# Reshaping a nanobody interface on PQQ-dependent glucose dehydrogenase

The nanobody covered a largely nonpolar surface formed mainly by two target loops, where methionine, phenylalanine, leucine and proline lay beside exposed backbone groups. The target was PQQ-dependent glucose dehydrogenase, possibly just one domain of it. All structures and binding outcomes here were predicted, with no affinity measurements behind them.

Target sequence: MLKYLPIAALSLFAAALTAAPASAQDAAAGAKLYASNCSACHGPDRAGMPGTFPALTDVNKRLDPKQIKEKIQKGGGLMPPFGQLSQKDVEDIAAFLKQ

Starting nanobody: QVQLAETGGGLVQPGGARTLSCAASESIASARMSGWYRQAPGKPRELVAEITRDGKIKYGDSLKGRFTISRDNAANTVNLQMNNLAPEDTALYYCNALFYEGGKARLYWGQGTQVTVSS

Predicted structure:
Amino acid sequence: MLKYLPIAALSLFAAALTAAPASAQDAAAGAKLYASNCSACHGPDRAGMPGTFPALTDVNKRLDPKQIKEKIQKGGGLMPPFGQLSQKDVEDIAAFLKQ
Amino acid sequence: QVQLAETGGGLVQPGGARTLSCAASESIASARMSGWYRQAPGKPRELVAEITRDGKIKYGDSLKGRFTISRDNAANTVNLQMNNLAPEDTALYYCNALFYEGGKARLYWGQGTQVTVSS
């Protein structure tokens, strides 16, 4: 009950101000962006659709982070370019995909 | 919203043939890709055949050249001719189609049609 309120109070006055490094990669935000932009083709488990859309479970072994970002921005084949995603969005997705 | 409806499933004798048809509520000619997948009990869904907007065709590895995909733009269907059917071809067959809508990729699926090859 009230013992859990200090966690929220501690997070409010410190976390709201310290959580502002907007340039930091955020894999949790990336997971949400992945779910809304990527999972229809690559699957919620990143397993893809064998034969049509590649799995992304090992993408960090095939592409470095710059290449992942370029792939998202430029697309290729059946994958559209994601020009509507901001640079931060793309970085967050790339951080998610490295996990 | 695109709707896809499969027809042509049912019970088939071994060695038999069957044509599945997928009718689309939007122009299938404008889909970036359309095709057929199948899922047998206890197995993951697998590619049967796909055709891209520019006509490039790809088949799943396990089909041994027995299946042919075609797209009929006048009828607005994607069709799968299946020949020499065997019990391992028993599965729920789904059609799908990929559209770009407002800069987003939308992948649509039909409800599936069951093909059962008697053992």

Numbering runs sequentially along each chain rather than following an antibody scheme. In the starting model, binder Tyr37, Leu47, Glu50, Lys58 and Trp109 met the target loop from Met49 to Phe53. Binder Met33 and CDR3 residues Leu98, Tyr100, Ala105 and Leu107 together covered target Met49, Phe53, Leu78 and Pro80. Each mutant was made from, and compared with, the best design so far, called the working design.

## 1. R32G and Y100R

Binder Arg32, in CDR1, grazed target Gly77 and Leu78, while Tyr100, in CDR3, hydrogen-bonded to the Leu78 backbone and rested on Pro80. The double mutant was a poorer predicted binder and could not be docked reliably. Losing an aromatic ring over proline may have mattered, but the substitutions were not separated.

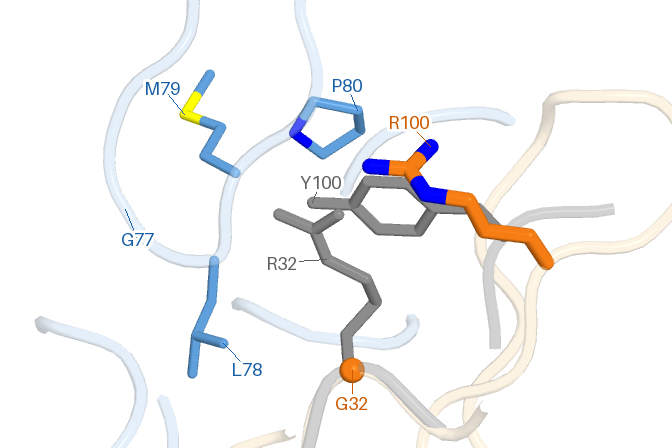
R32G and Y100R laid onto the earlier pose near target Gly77 to Pro80, with old side chains gray, new ones orange and target residues blue. The close-ups each come from a single predicted structure, whose polar contacts are dashed; the text goes by what most predictions agree on, which may be fewer bonds.

## 2. K58S and G103D

In CDR2, Lys58 donated a hydrogen bond to the backbone of target Gly51; in CDR3, Gly103 brushed target Gln84. Computed binding went down, and the mutant's placement was uncertain. Serine was probably too short to replace the lysine's bond, although the added aspartate could also have been responsible.

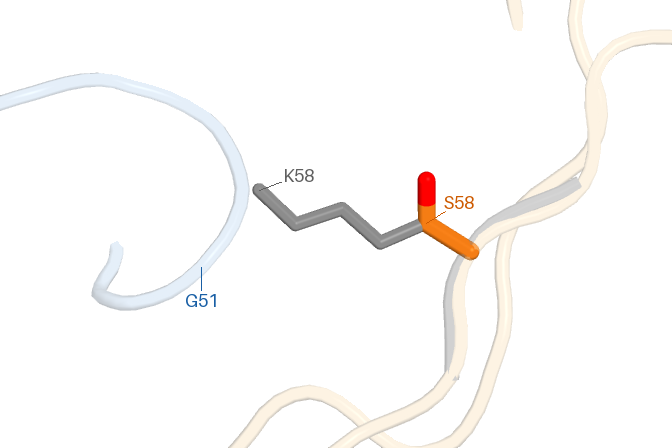
K58S laid onto the earlier pose beside target Gly51.

## 3. S30G

Ser30 of CDR1 had no consistent contact with the target. Predicted binding was essentially unchanged, as might be expected away from the interface. The mutant lacked a dependable pose, however, and the starting nanobody remained the working design.

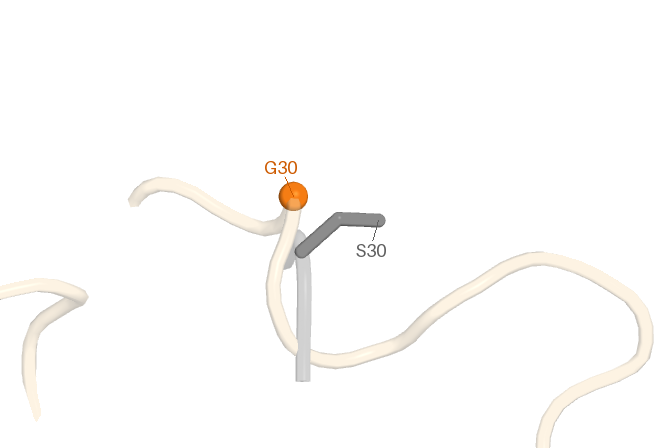
S30G, with no target residue near enough to be drawn.

## 4. Y100W

Binder Tyr100 lay on target Pro80 and hydrogen-bonded to the Leu78 backbone. Tryptophan here was predicted to boost binding greatly, and the mutant became the working design. Trp100 kept the bond while packing against target Leu78, Met79 and Pro80. Its indole offers both an NH donor and a broad nonpolar face, which probably let it cover more of the loop without giving up the polar anchor.

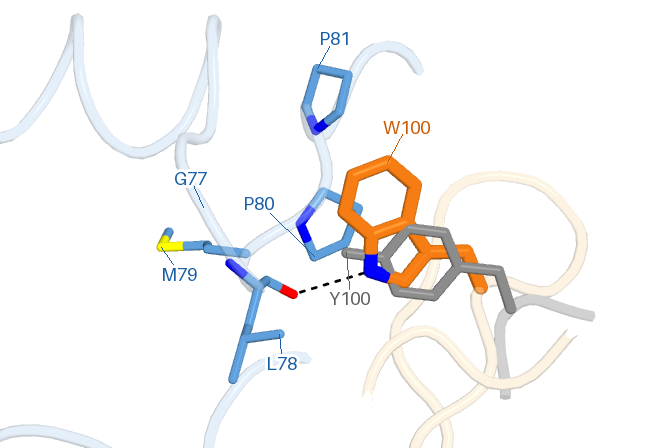
Y100W beside target residues Gly77 to Pro81.

## 5. W100Y and E101R

This mutant restored tyrosine in place of Trp100, which covered target Leu78 to Pro80, and reversed the charge of binder Glu101, which had no stable contact. It was a much poorer predicted binder, with no trustworthy pose. Losing the indole could have accounted for that, leaving the effect of Arg101 unknown.

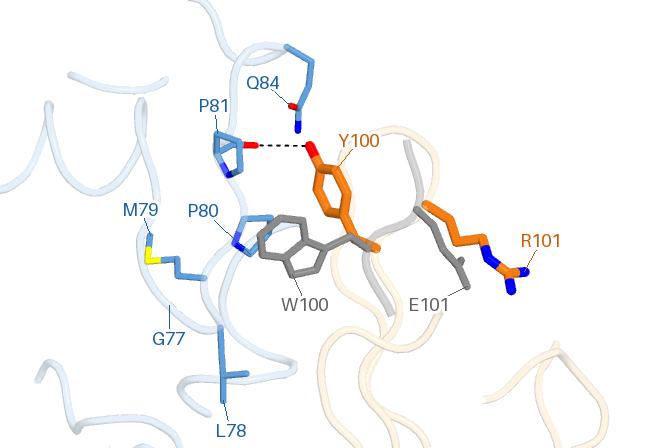
W100Y and E101R near target Gly77 to Pro81 and Gln84.

## 6. G103L

Binder Gly103 now lay in light contact with target Pro80, Pro81 and Phe82. Leucine was expected to reduce affinity. It packed on target Gln84 and hydrogen-bonded to it through the backbone, so the contacts did not explain the loss. The CDR3 turn may have needed glycine's conformational freedom.

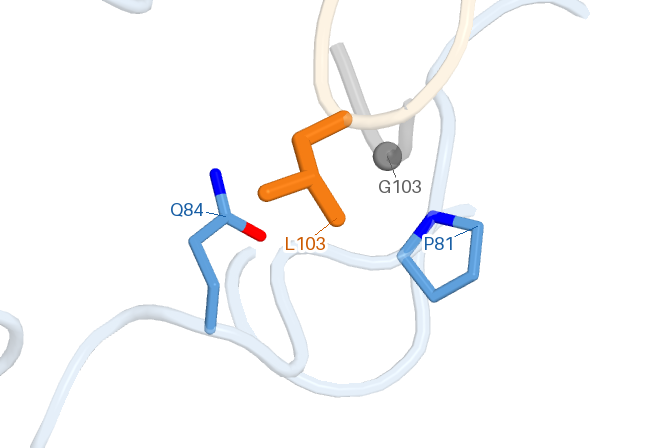
G103L near target Pro81 and Gln84.

## 7. K104M

Lys104 of CDR3 skimmed target Ser36, Asn37, Pro80 and Gln84. With methionine, computed binding stayed about level, and the substitution was not kept. Met104 packed against Asn37, but a nonpolar contact on this polar rim apparently added little.

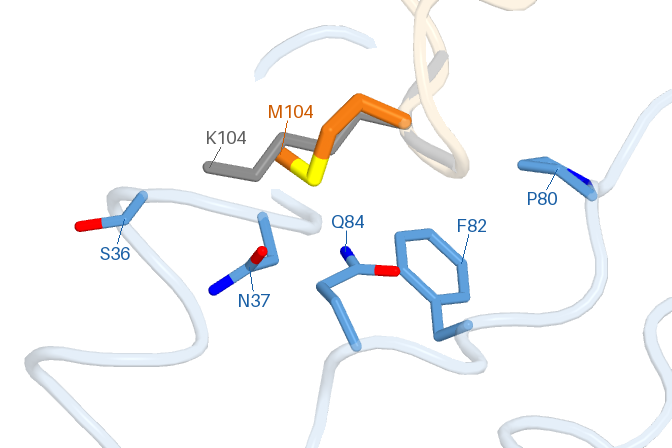
K104M among target Ser36, Asn37, Pro80, Phe82 and Gln84.

## 8. A105P

Ala105, also in CDR3, packed against target Pro80. The proline mutant was a better predicted binder and took over as the working design. Pro105 retained that contact and reached target Phe82. Its compact ring probably filled this nonpolar recess more fully, and may also have stiffened the binder loop.

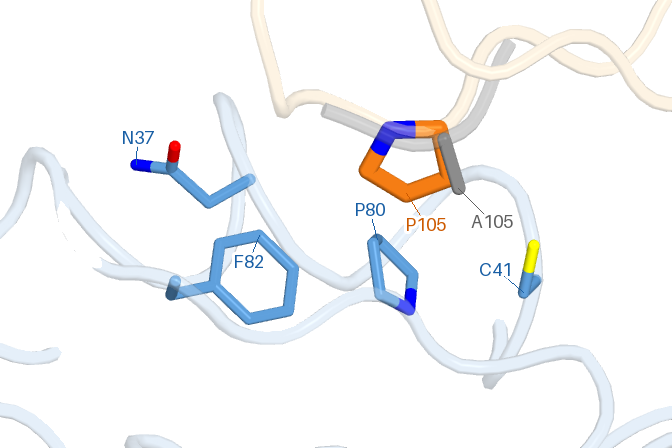
A105P near target Asn37, Cys41, Pro80 and Phe82.

## 9. T52H and N96M

The binder's own Thr52, in CDR2, made glancing contact with target Leu78, as did Asn96, at the base of CDR3, with target Met49. Together the substitutions were expected to enhance affinity, and both were carried forward. His52 packed on Leu78, whereas Met96 still only brushed Met49. Elsewhere, binder Pro105 gained target Cys41 and binder Leu107 lost its packing on Met49. Better coverage of Leu78 or a slight resettling of CDR3 could have helped, but neither substitution could be credited alone.

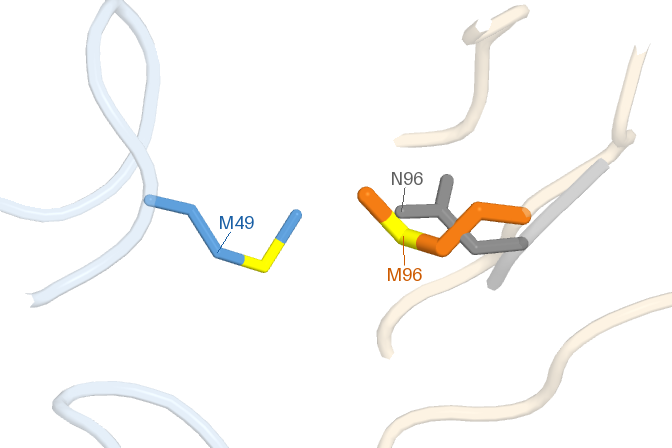
N96M beside target Met49.

## 10. P105W

Binder Pro105 now nestled against target Cys41, Pro80 and Phe82. Computed binding fell sharply with tryptophan. Trp105 kept Pro80 and Phe82 and hydrogen-bonded to the Pro81 backbone, but lost Cys41, and the nanobody shifted. Binder Arg32 gained packing on Pro80 and bonds to the Gly77 and Met79 backbones. Meanwhile, binder Leu98 left target Phe53 and Leu78, and Trp100 lost its bond to Leu78. The indole seemed too large for the recess, displacing contacts worth more than those gained.

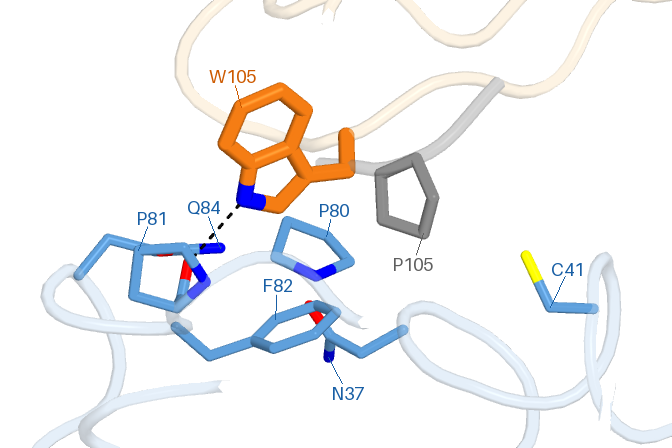
P105W among target Asn37, Cys41, Pro80 to Phe82 and Gln84.

## 11. M96W and K104Q

Binder Met96 lightly touched target Met49, and Lys104 grazed target Ser36, Asn37, Pro80 and Gln84. The pair was predicted to diminish binding severely, and no reliable complex emerged. Since position 104 had tolerated methionine, crowding by Trp96 was the likelier cause, though this was not isolated.

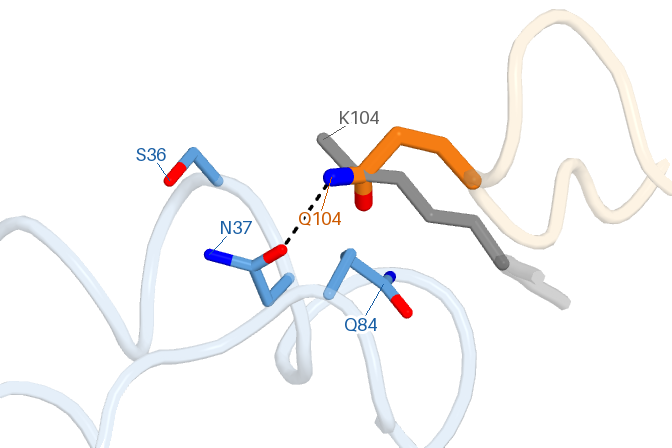
K104Q near target Ser36, Asn37 and Gln84.

## 12. P105R

Arginine replaced the binder proline that contacted target Cys41, Pro80 and Phe82. This mutant was a far poorer predicted binder, and its orientation was unresolved. A long, charged side chain was probably ill suited to the small nonpolar recess.

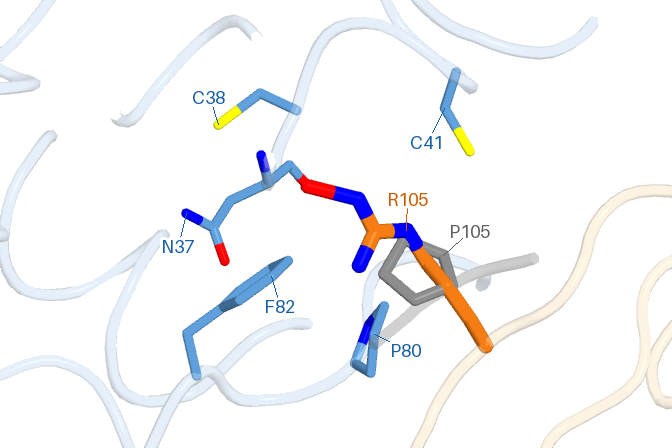
P105R near target Asn37, Cys38, Cys41, Pro80 and Phe82.

## 13. L107D

Leu107 of CDR3 packed on target Phe53. Aspartate was expected to reduce affinity greatly and left no convincing pose. The substitution presumably removed hydrophobic packing and placed a carboxylate where shedding water would be costly.

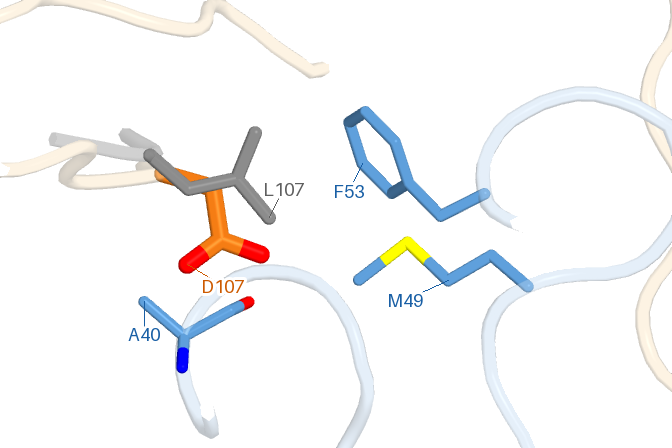
L107D near target Ala40, Met49 and Phe53.

## 14. L98Y

Binder Leu98 bridged target Phe53 and Leu78. With tyrosine, computed binding went down. Tyr98 kept both contacts, reached Cys41 and hydrogen-bonded to the Leu78 backbone, but the backbone bond that binder Gly103 made to target Gln84 in the working design disappeared. The larger ring may have nudged CDR3 out of position.

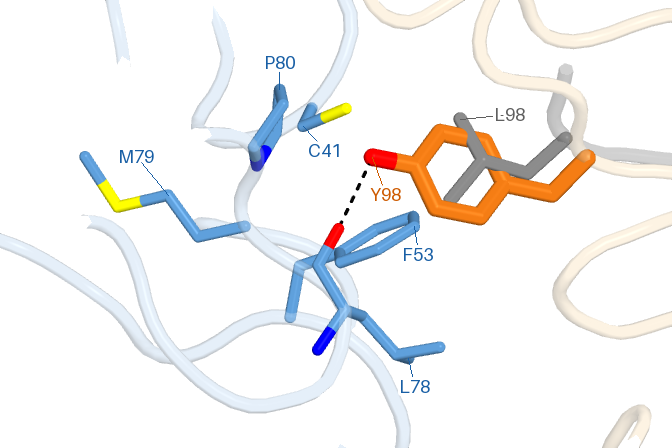
L98Y among target Cys41, Phe53 and Leu78 to Pro80.

## 15. R32K and K58R

Binder Arg32 brushed target Leu78, and Lys58 hydrogen-bonded to the target Gly51 backbone. Exchanging these basic residues was predicted to diminish binding. Lys32 and Arg58 reproduced the same contacts, leaving the loss unexplained and attributable to either substitution.

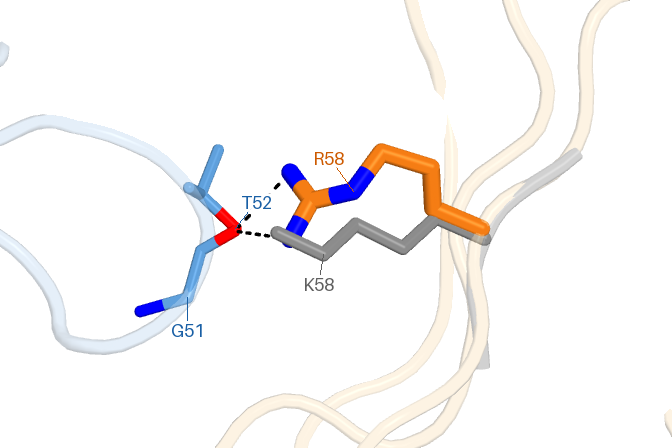
K58R beside target Gly51 and Thr52.

## 16. P105S

Serine took the place of binder Pro105 against target Cys41, Pro80 and Phe82. Computed binding dropped steeply. Ser105 held only Pro80, suggesting that small size was not enough: the site seemed to need proline's nonpolar ring, its rigidity, or both.

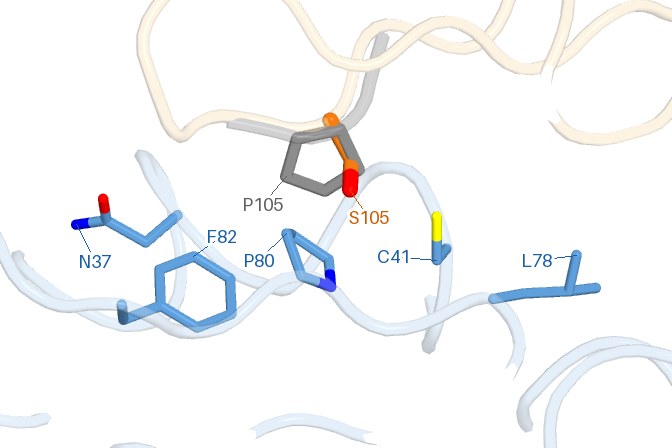
P105S near target Asn37, Cys41, Leu78, Pro80 and Phe82.

## 17. L98Y and P105L

This mutant altered both binder Leu98, on target Phe53 and Leu78, and binder Pro105, on target Cys41, Pro80 and Phe82. It was a much poorer predicted binder. Tyr98 packed on Leu78 and bonded to its backbone but lost Phe53, while Leu105 retained only Pro80. Binder Trp100 lost both its bond and its packing to Leu78. Because L98Y alone had cost less, Leu105 probably added to the damage despite being hydrophobic.

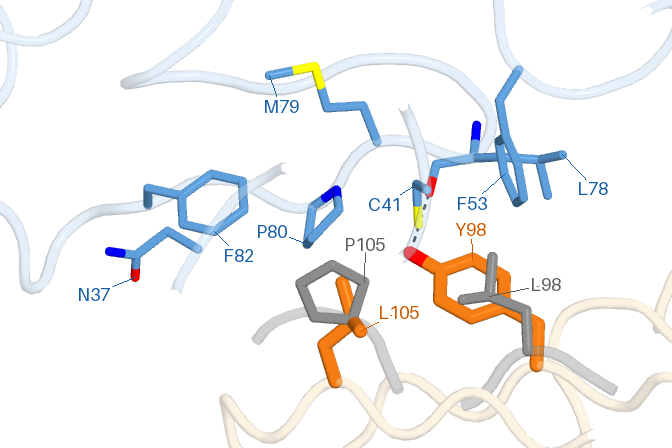
L98Y and P105L among target Asn37, Cys41, Phe53, Leu78 to Pro80 and Phe82.

## 18. R32I

Binder Arg32 made only marginal contact with target Leu78. Isoleucine was predicted to diminish binding greatly. Ile32 packed on target Leu78 and Pro80, but binder Leu98 and Trp100 both lost their packing on Leu78, and the Trp100 hydrogen bond broke. The new side chain apparently competed for a surface that CDR3 had already covered well.

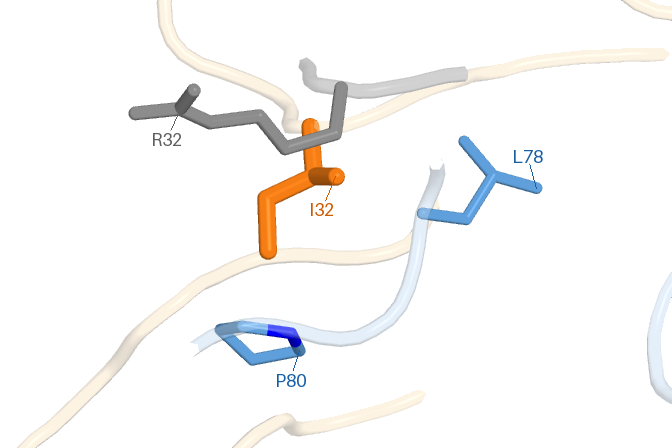
R32I beside target Leu78 and Pro80.

## 19. L98F

Phenylalanine replaced binder Leu98 between target Phe53 and Leu78. The expected reduction in affinity was large. Like tyrosine, Phe98 kept both contacts and added Cys41, while the bond from binder Gly103 to target Gln84 was lost. Both rings may have been too bulky, with tyrosine's extra hydrogen bond offsetting part of the cost.

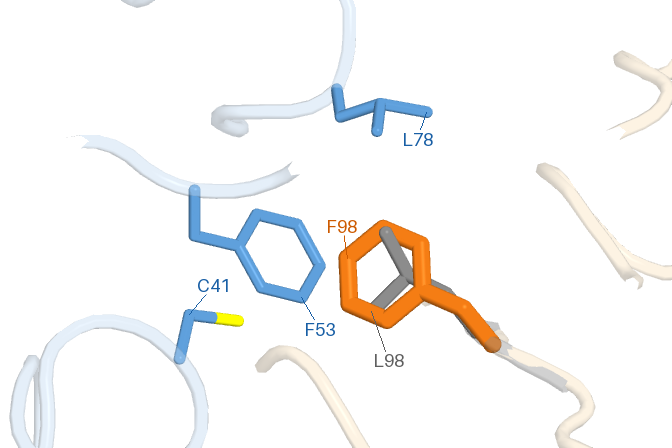
L98F among target Cys41, Phe53 and Leu78.

## What the predictions favored

The best design overall was mutant 9, which carried T52H, N96M, Y100W and A105P. It was a far better predicted binder than the starting nanobody, although its interface was modelled with only moderate confidence.

Final nanobody: QVQLAETGGGLVQPGGARTLSCAASESIASARMSGWYRQAPGKPRELVAEIHRDGKIKYGDSLKGRFTISRDNAANTVNLQMNNLAPEDTALYYCMALFWEGGKPRLYWGQGTQVTVSS

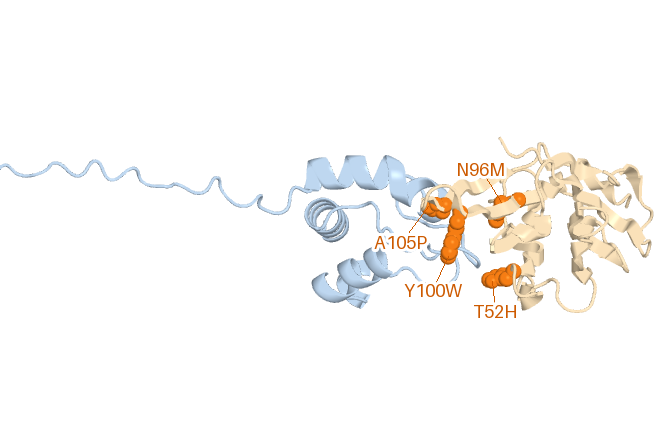
The final complex, with the target pale blue, the binder pale orange and side chains that differ from the start as orange spheres.

The predictions favored a closely fitted, nonpolar CDR3. Binder position 100 was best served by tryptophan, which spread over target Leu78 to Pro81 and bonded to the backbone. Position 105 favored proline against target Cys41, Pro80 and Phe82. Leucine suited position 98, between target Phe53 and Leu78, and position 107, on Phe53. Glycine was preferred to leucine at 103, and His52 and Met96 were supported only as a pair.

Around this core, binder Met33 packed on target Leu78, Tyr37 and Trp109 on Met49, and Leu47 on Gly51. Binder Tyr37 and Glu50 hydrogen-bonded to target Thr52, and Lys58 to the Gly51 backbone. None was varied alone, so their individual importance remained unknown.

The predictions disfavored aromatic bulk at 98, every tested replacement of Pro105, aspartate at 107 and isoleucine at 32. Added contacts were a poor guide to computed binding when they displaced existing ones, especially the hold of binder Leu98 and Trp100 on target Leu78.